The target was an EF-hand domain-containing protein from Bangiophyceae.

Target sequence: MGANASTLLDDDITEIVASSSFSKEEIEQLYGRFQKLDRNGSGTIDASEFLMIPELAMNPLVPRVVQLFDGVNFKEFVRLLSAFGKSAPRETRIDFLFRFYDVDGDGAVSESDVCSIFRLLVGDNLDDTTVRRIVRQAMLDFGAGVEPLSETDGNESADSGNFRCRPLTREDFCRKLQQVELDRILQISI

Starting minibinder: MKFIEKLDELMEEYSDGKKSIEEVVKKIRELLKYVNENGDLDPDEVKSLYRYFKFFFFKQYYRNKR

Co-folded model of the target and the binder:
């Protein structure tokens, strides 16, 4: 692979230019940044290297954003960054939001996924019961269906709600975000 | 000032670009710590938090003002 690596990357850059809102010059500059983050030369980013950057480590949402970038190659890196561009297509922003909330990466946004994200905002200042209650209400308002807690704890369900929200799908996100302005999502400066 | 009013002020400052997300989260955590030292959150305070969670993650906060 060594002798033809630059040729394969040039073909990738051409493909990325055709499918993104970035210019060729911007993509080349992003590649330089990518190479600095790929310190072992593996062709993929090690997410722990982002946490070595103090400016990023101070942002409470960065731990989740870093997980999205963990192990990505350059094409994936550019795709993720394209959601932050001023001219990003709406579908690209919705895709990023869905991936951001889909913490376990199973193609659906579960109650536990959303709780993990909300915990980043509140830290240790709310107990798990309160966090689940808030998240459940937000997901219901977002249009999540409900399903009963089947076998584990009927008594717990009766006290804190005897159901859980069905995981949200990408179609749920597209439908609910269709009329919402998305240009300030997550406002993470990269 | 009330917890709910402080949250509304923080969210307006964030929406106006006067505060970054890290500044807002830091202030929300300080507000929660203060409230816990003076008692548990009441139902209206919990509801206010879910509105701000919706704003950060679903952009649906403003619908309730109409």
């Amino acid at each position: 692979m060594g002798a033809n690596a630059s040729t394969l990357l040039d073909d990738d850059i051409t493909e990325i230019v055709a499918s993104s809102s970035f210019s060729k010059e911007e993509i080349e500059q992003l590649y330089g940044r990518f190479q600095k983050l790929d310190r072992n030369g593996s062709g993929t980013i090690d997410a722990s290297e982002f946490l070595m950057i103090p400016e990023l480590a101070m942002n409470p949402l960065v731990p989740r954003v870093v997980q999205l970038f963990d192990g990505v190659n350059f094409k994936e890196f550019v795709r993720l960054l394209s959601a932050f561009g001023k001219s990003a297509p709406r579908e690209t922003r919705i895709d990023f939001l869905f991936r951001f909330y889909d913490v376990d990466g199973d193609g659906a946004v579960s109650e536990s996924d959303v709780c993990s994200i909300f915990r980043l905002l509140v830290g240790d200042n709310l107990d798990d019961t309160t966090v689940r209650r808030i998240v459940r209400q937000a997901m219901l308002d977002f249009g999540a269906g409900v399903e009963p807690l089947s076998e584990t704890d009927g008594n717990e369900s009766a006290d804190s709600g005897n159901f859980r929200c069905r995981p949200l799908t990408r179609e749920d996100f597209c439908r609910k975000l269709q009329q919402v302005e998305l240009d300030r999502i997550l406002q993470i400066s990269i | 000032m009330k917890f709910i009013e402080k949250l509304d002020e923080l969210m307006e400052e964030y929406s106006d670009g006067k505060k970054s997300i890290e500044e807002v989260v830091k202030k929300i955590r300080e507000l929660l710590k203060y409230v816990n030292e003076n008692g548990d959150l009441d139902p209206d305070e919990v509801k206010s938090l879910y509105r701000y969670f919706k704003f950060f993650f679903f952009k649906q906060y403003y619908r309730n003002k109409r």

Every structure and effect reported here came from a computed model of the interface, not from measurement.

Round 1 tried L49->F in the binder's third helix. With this mutation, the predicted hold on the target loosened. Neither version had a reliable placement on the target, so contacts could not explain the loss, and the starting design remained the current lead.

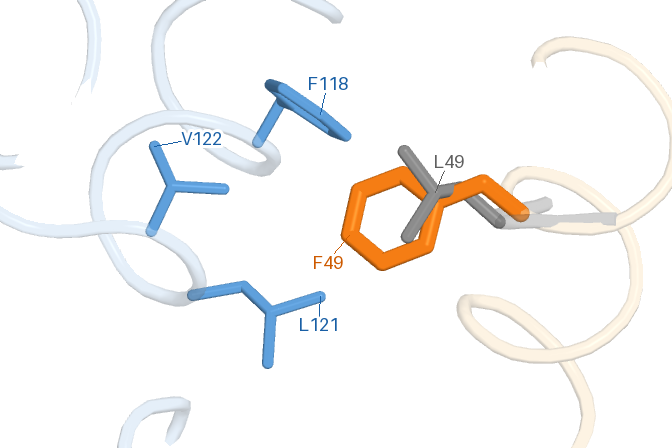
Binder L49->F near target F118, L121 and V122, with the old binder overlaid on the new pose, the old side chain gray, the new one orange and target residues blue. The close-ups each come from a single predicted structure, whose polar contacts are dashed; some don't hold up in repeat predictions, and the text doesn't count them.

Round 2 combined L49->F with F57->Y and F58->L, all in helix 3. Were the binder to take these on, the expected result would be a loss of binding. Its placement was still uncertain, no single mutation could be blamed, and the set was dropped.

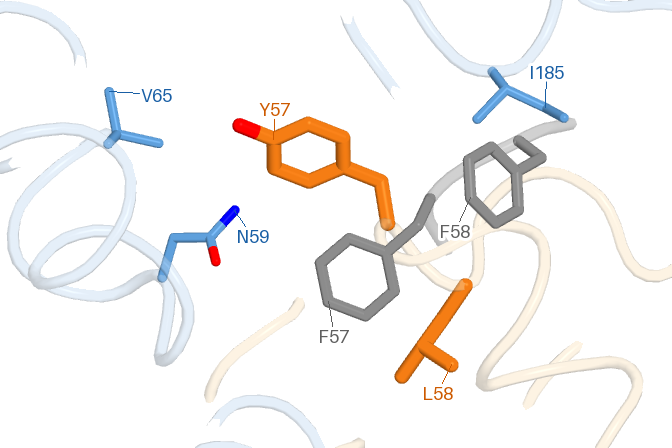
Binder F57->Y and F58->L, with target N59, V65 and I185.

Round 3 made S15->Y in helix 1 and two charge reversals in helix 3, K54->E and K59->E. In that event, affinity was predicted to decrease. No dependable pose emerged to suggest why, and the current lead stood.

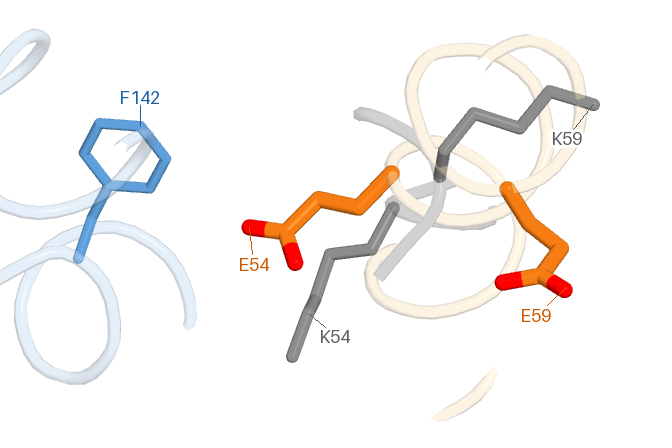
Binder K54->E and K59->E, with target F142.

Round 4 brought R29->M and L32->N in helix 2 together with L49->W. This binder was expected to bind less avidly than the current lead and was discarded, again without a trustworthy pose. Each variant with an aromatic at binder position 49 had lost, though only round 1 isolated that change.

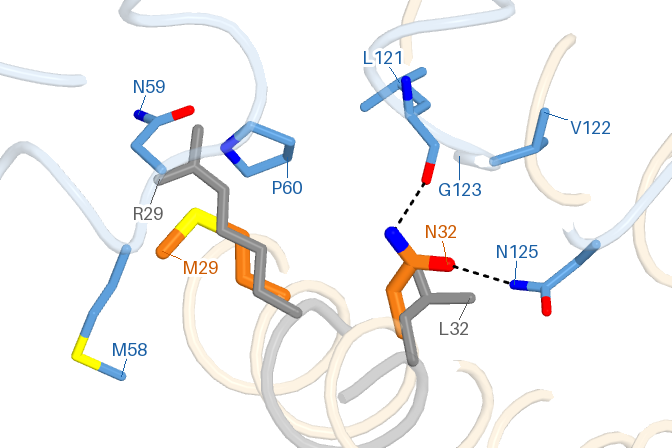
Binder R29->M and L32->N, with target residues including M58, L121, V122 and N125.

Round 5 introduced V46->I and K54->F in helix 3. With this pair, the modelled hold tightened, and the binder settled into a defined pose. Binder I46 lay against target R133, I134 and Q137. Binder F54 nestled among target Y101, F118, F142 and F173, with a backbone hydrogen bond to Y101. An aromatic pocket should accommodate a phenyl ring more readily than a lysine, whose charge is costly to bury, although the two mutations were not tested separately. Both were carried forward.

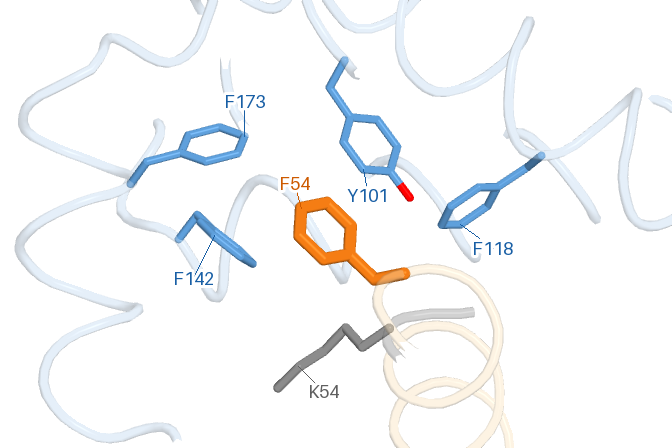
Binder K54->F, with target Y101, F118, F142 and F173.

Round 6 tested K33->R in helix 2 with F53->I and F58->E in helix 3. Were the binder to adopt them, predicted binding would suffer, so they were left out. Binder R33 added a hydrogen bond to target N125, which the lysine had already touched. Binder F53 had spanned target F118, L121 and V122, whereas isoleucine reached only F118. Binder E58 traded a hydrophobic patch, including target F84, F96, L97 and F100, for a salt bridge to target R93, and the pose moved. Lost nonpolar packing may have outweighed the polar gains.

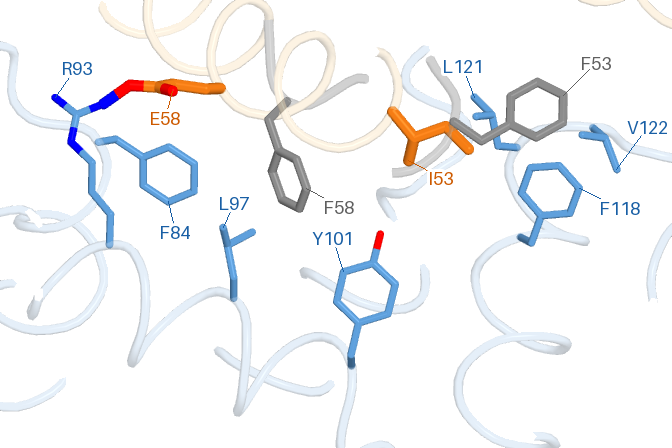
Binder F58->E and F53->I, with target residues including R93, L97, F118 and L121.

Round 7 removed a hydroxyl from helix 3 through Y62->F. Computed affinity decreased, and the tyrosine stayed. Binder Y62 had no consistent partner, while F62 rested against target F84 and I188 in an altered pose. These added contacts did not explain the decline.

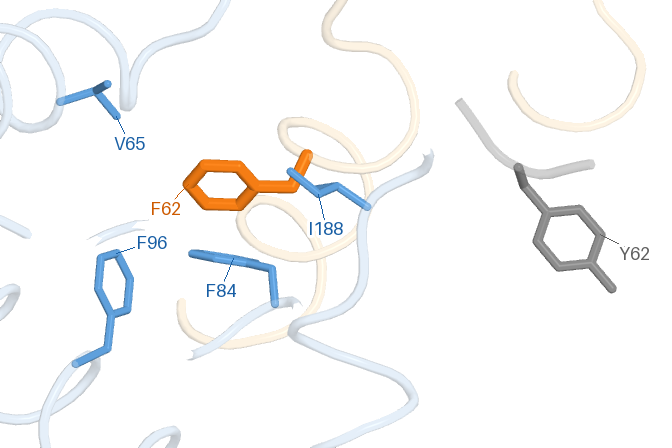
Binder Y62->F, with target V65, F84, F96 and I188.

Round 8 made Q60->E in helix 3. The resulting binder was expected to bind less avidly than the current lead and was set aside. The glutamine had only grazed target I188, the glutamate found no lasting contact, and binder F55 lost touch with target V180. An unpaired charge near a largely nonpolar surface may have been unfavorable.

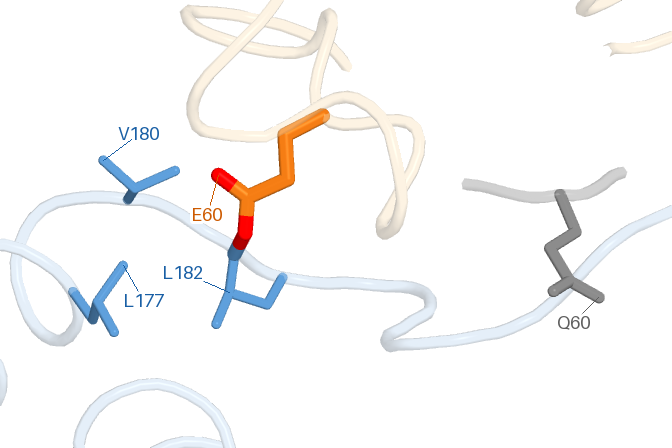
Binder Q60->E, with target L177, V180 and L182.

Round 9 paired N36->F in helix 2 with F53->I. With these, the predicted hold loosened sharply, and the pair was rejected. The binder could no longer be placed reliably. Its N36 had leaned on target L126 and hydrogen-bonded to the backbone of target D127, a bond that a phenyl ring cannot make. The ring of binder F53, which had covered target F118, L121 and V122, was also gone. F53->I had now featured in two losses, but never alone.

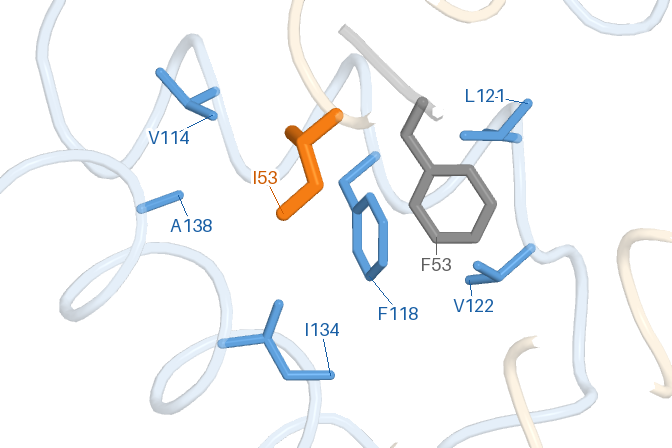
Binder F53->I, with target residues including F118, L121, V122 and I134.

Round 10 tried E22->F in helix 2. Were the binder to carry it, the modelled result would be weaker binding, and it was not kept. Both side chains lay against target M58, and binder L41 gained contact with target I134, so the contacts offered no clear reason for the loss.

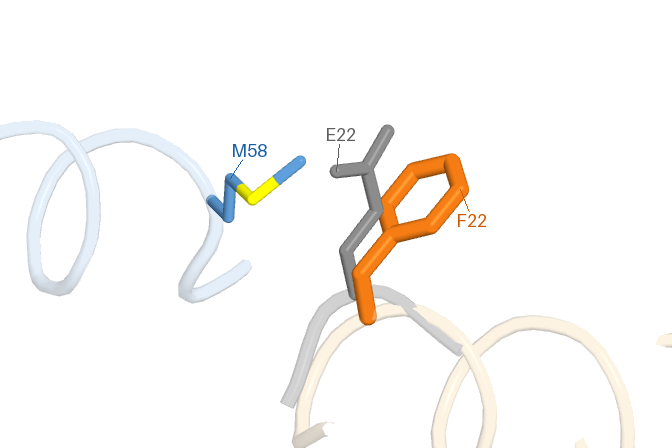
Binder E22->F, with target M58.

Round 11 made F57->I in helix 3. In this case, affinity was predicted to increase, and the variant became the current lead. The ring had touched target P60, L61 and L121, while the isoleucine kept target L61 and reached target F100. Nearby, binder F54 gained target L97, binder F56 gained target L61, binder F55 moved from target V180 to L182, and binder F58 gave up target F100. The smaller, branched side chain perhaps let this phenylalanine-rich stretch seat more comfortably.

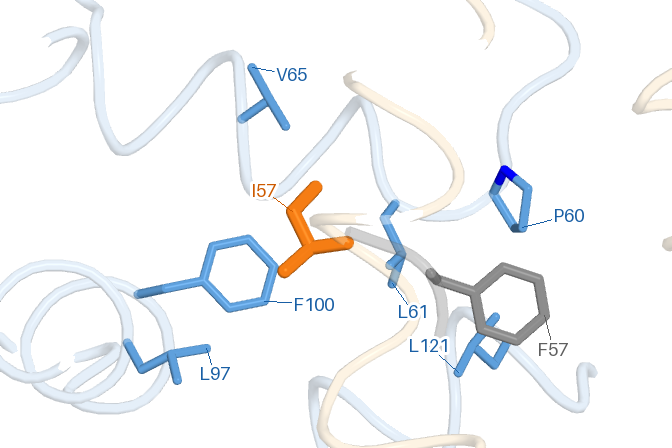
Binder F57->I, with target residues including P60, L61, F100 and L121.

Round 12 combined E22->L in helix 2 with F58->E and Y61->L in helix 3. This binder was expected to bind more avidly than the current lead and replaced it. Binder L22 let go of target M58. Binder position 61 moved from target L81 and F84 onto target L61, F96 and F100, a nonpolar patch well suited to leucine. Binder E58 retained target L97 from the ring's former contacts and formed a salt bridge with target R93, despite sitting near the like charge of target E181.

As the pose shifted, binder L49, R51 and Y52 picked up target I134, V180 and R184, respectively. Binder D40 lost its salt bridge to target R133, and binder F54 lost target L97 and its hydrogen bond to target Y101. Since F58->E had also been in the losing set of round 6, its value may have depended on its neighbors. Here binder F53 was intact, and binder L61 covered part of the vacated patch.

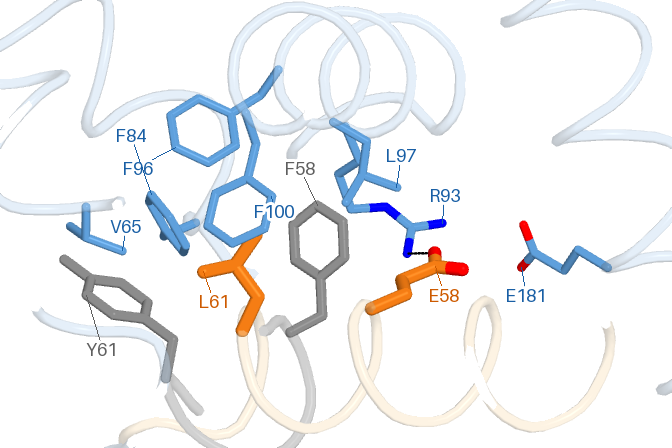
Binder F58->E and Y61->L, with target residues including R93, F96, L97, F100 and E181.

Round 13 tested R63->Y in the loop after helix 3. With it, the predicted hold was essentially unchanged. Neither side chain engaged the target consistently, and the current lead stood.

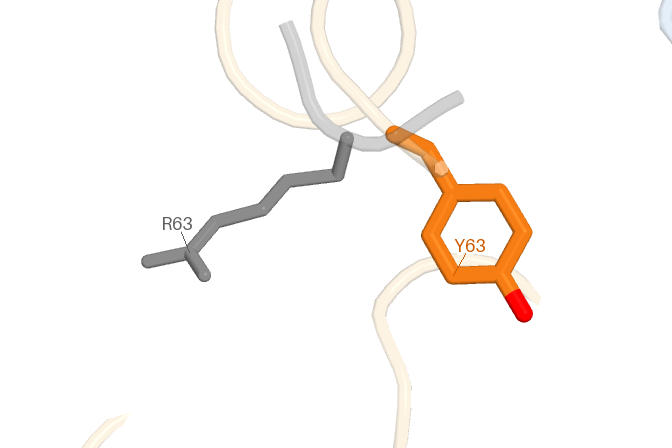
Binder R63->Y, with no target residue near enough to be drawn.

Round 14 paired D8->S in helix 1 with N64->R in the terminal loop. Were the binder to take on both, a loss of binding would be expected, and neither was retained. Serine could not keep the salt bridge between binder D8 and target R184. Binder R64 merely brushed target N59, as the asparagine had, and V65. Binder R51, Y52 and F53 also lost target V180, R184 and L126, respectively. The missing salt bridge was a plausible cause, though it was not isolated.

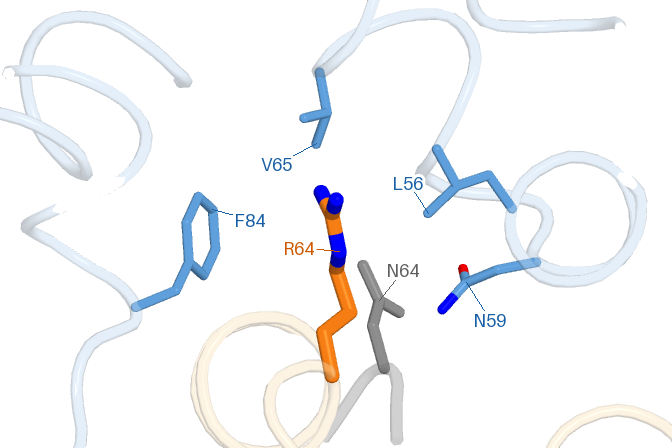
Binder N64->R, with target L56, N59, V65 and F84.

Round 15 made I28->F in helix 2, P43->D in helix 3 and R63->Y in the loop. In that event, computed affinity increased, and all three were kept. None of the old residues had held a steady contact. Binder D43 now formed a salt bridge with target R133, binder F28 lightly touched target L121, and binder Y63 stayed unengaged. Binder L61 gained target L97, while binder E58 lost its bridge to target R93, and binder R29 lost target V122 and a hydrogen bond to the backbone of target L120. The new charge pair offered a reasonable explanation, but its share could not be separated from the others.

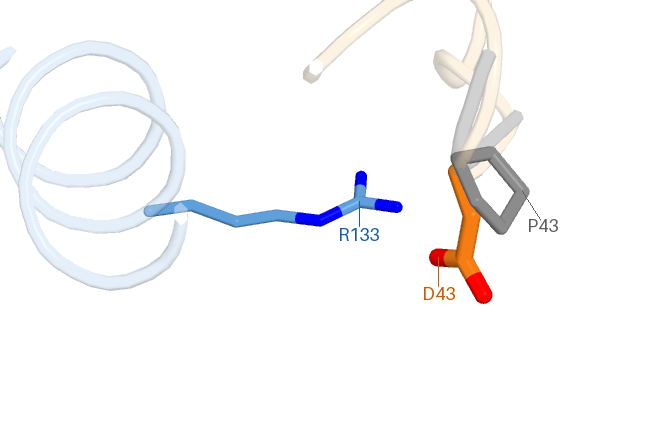
Binder P43->D, with target R133.

The design from round 15 was the best overall, with a confidently modelled interface and far better predicted binding than the start. It carried E22->L, I28->F, P43->D, V46->I, K54->F, F57->I, F58->E, Y61->L and R63->Y.

Final sequence: MKFIEKLDELMEEYSDGKKSILEVVKKFRELLKYVNENGDLDDDEIKSLYRYFFFFIEKQLYYNKR

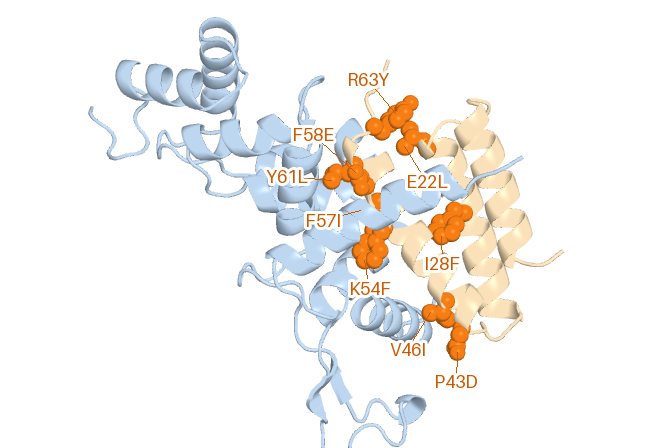
The whole final complex, with the target pale blue, the binder pale orange and side chains that differ from the start as orange spheres.

Taken together, the predictions favored a binder that laid the nonpolar face of helix 3 along the target's hydrophobic surface. They favored phenylalanine at binder position 54, among target Y101, F118, F142 and F173, and at 53, over target F118, L121 and V122. Aliphatic side chains suited binder positions 46 and 49 near target I134, and 57 and 61 near target F100. Of the adopted mutations, only F57->I was shown to help by itself.

Around that core, the favored design had polar partners: binder N36 for the backbone of target D127, binder D43 for target R133, binder Y50 for target D141 and binder K59 for target E181. In the final model, binder E58 paired with target R90, and binder Y62 hydrogen-bonded to the backbone of target R93.

The predictions disfavored phenylalanine at binder positions 22, 49 and 62 and glutamate at 60. Less conclusively, because other mutations came along, they argued against shrinking binder F53 or replacing binder N36 or D8. Hydrophobic as the site was, they favored side chains sized to each pocket over simply adding aromatic rings.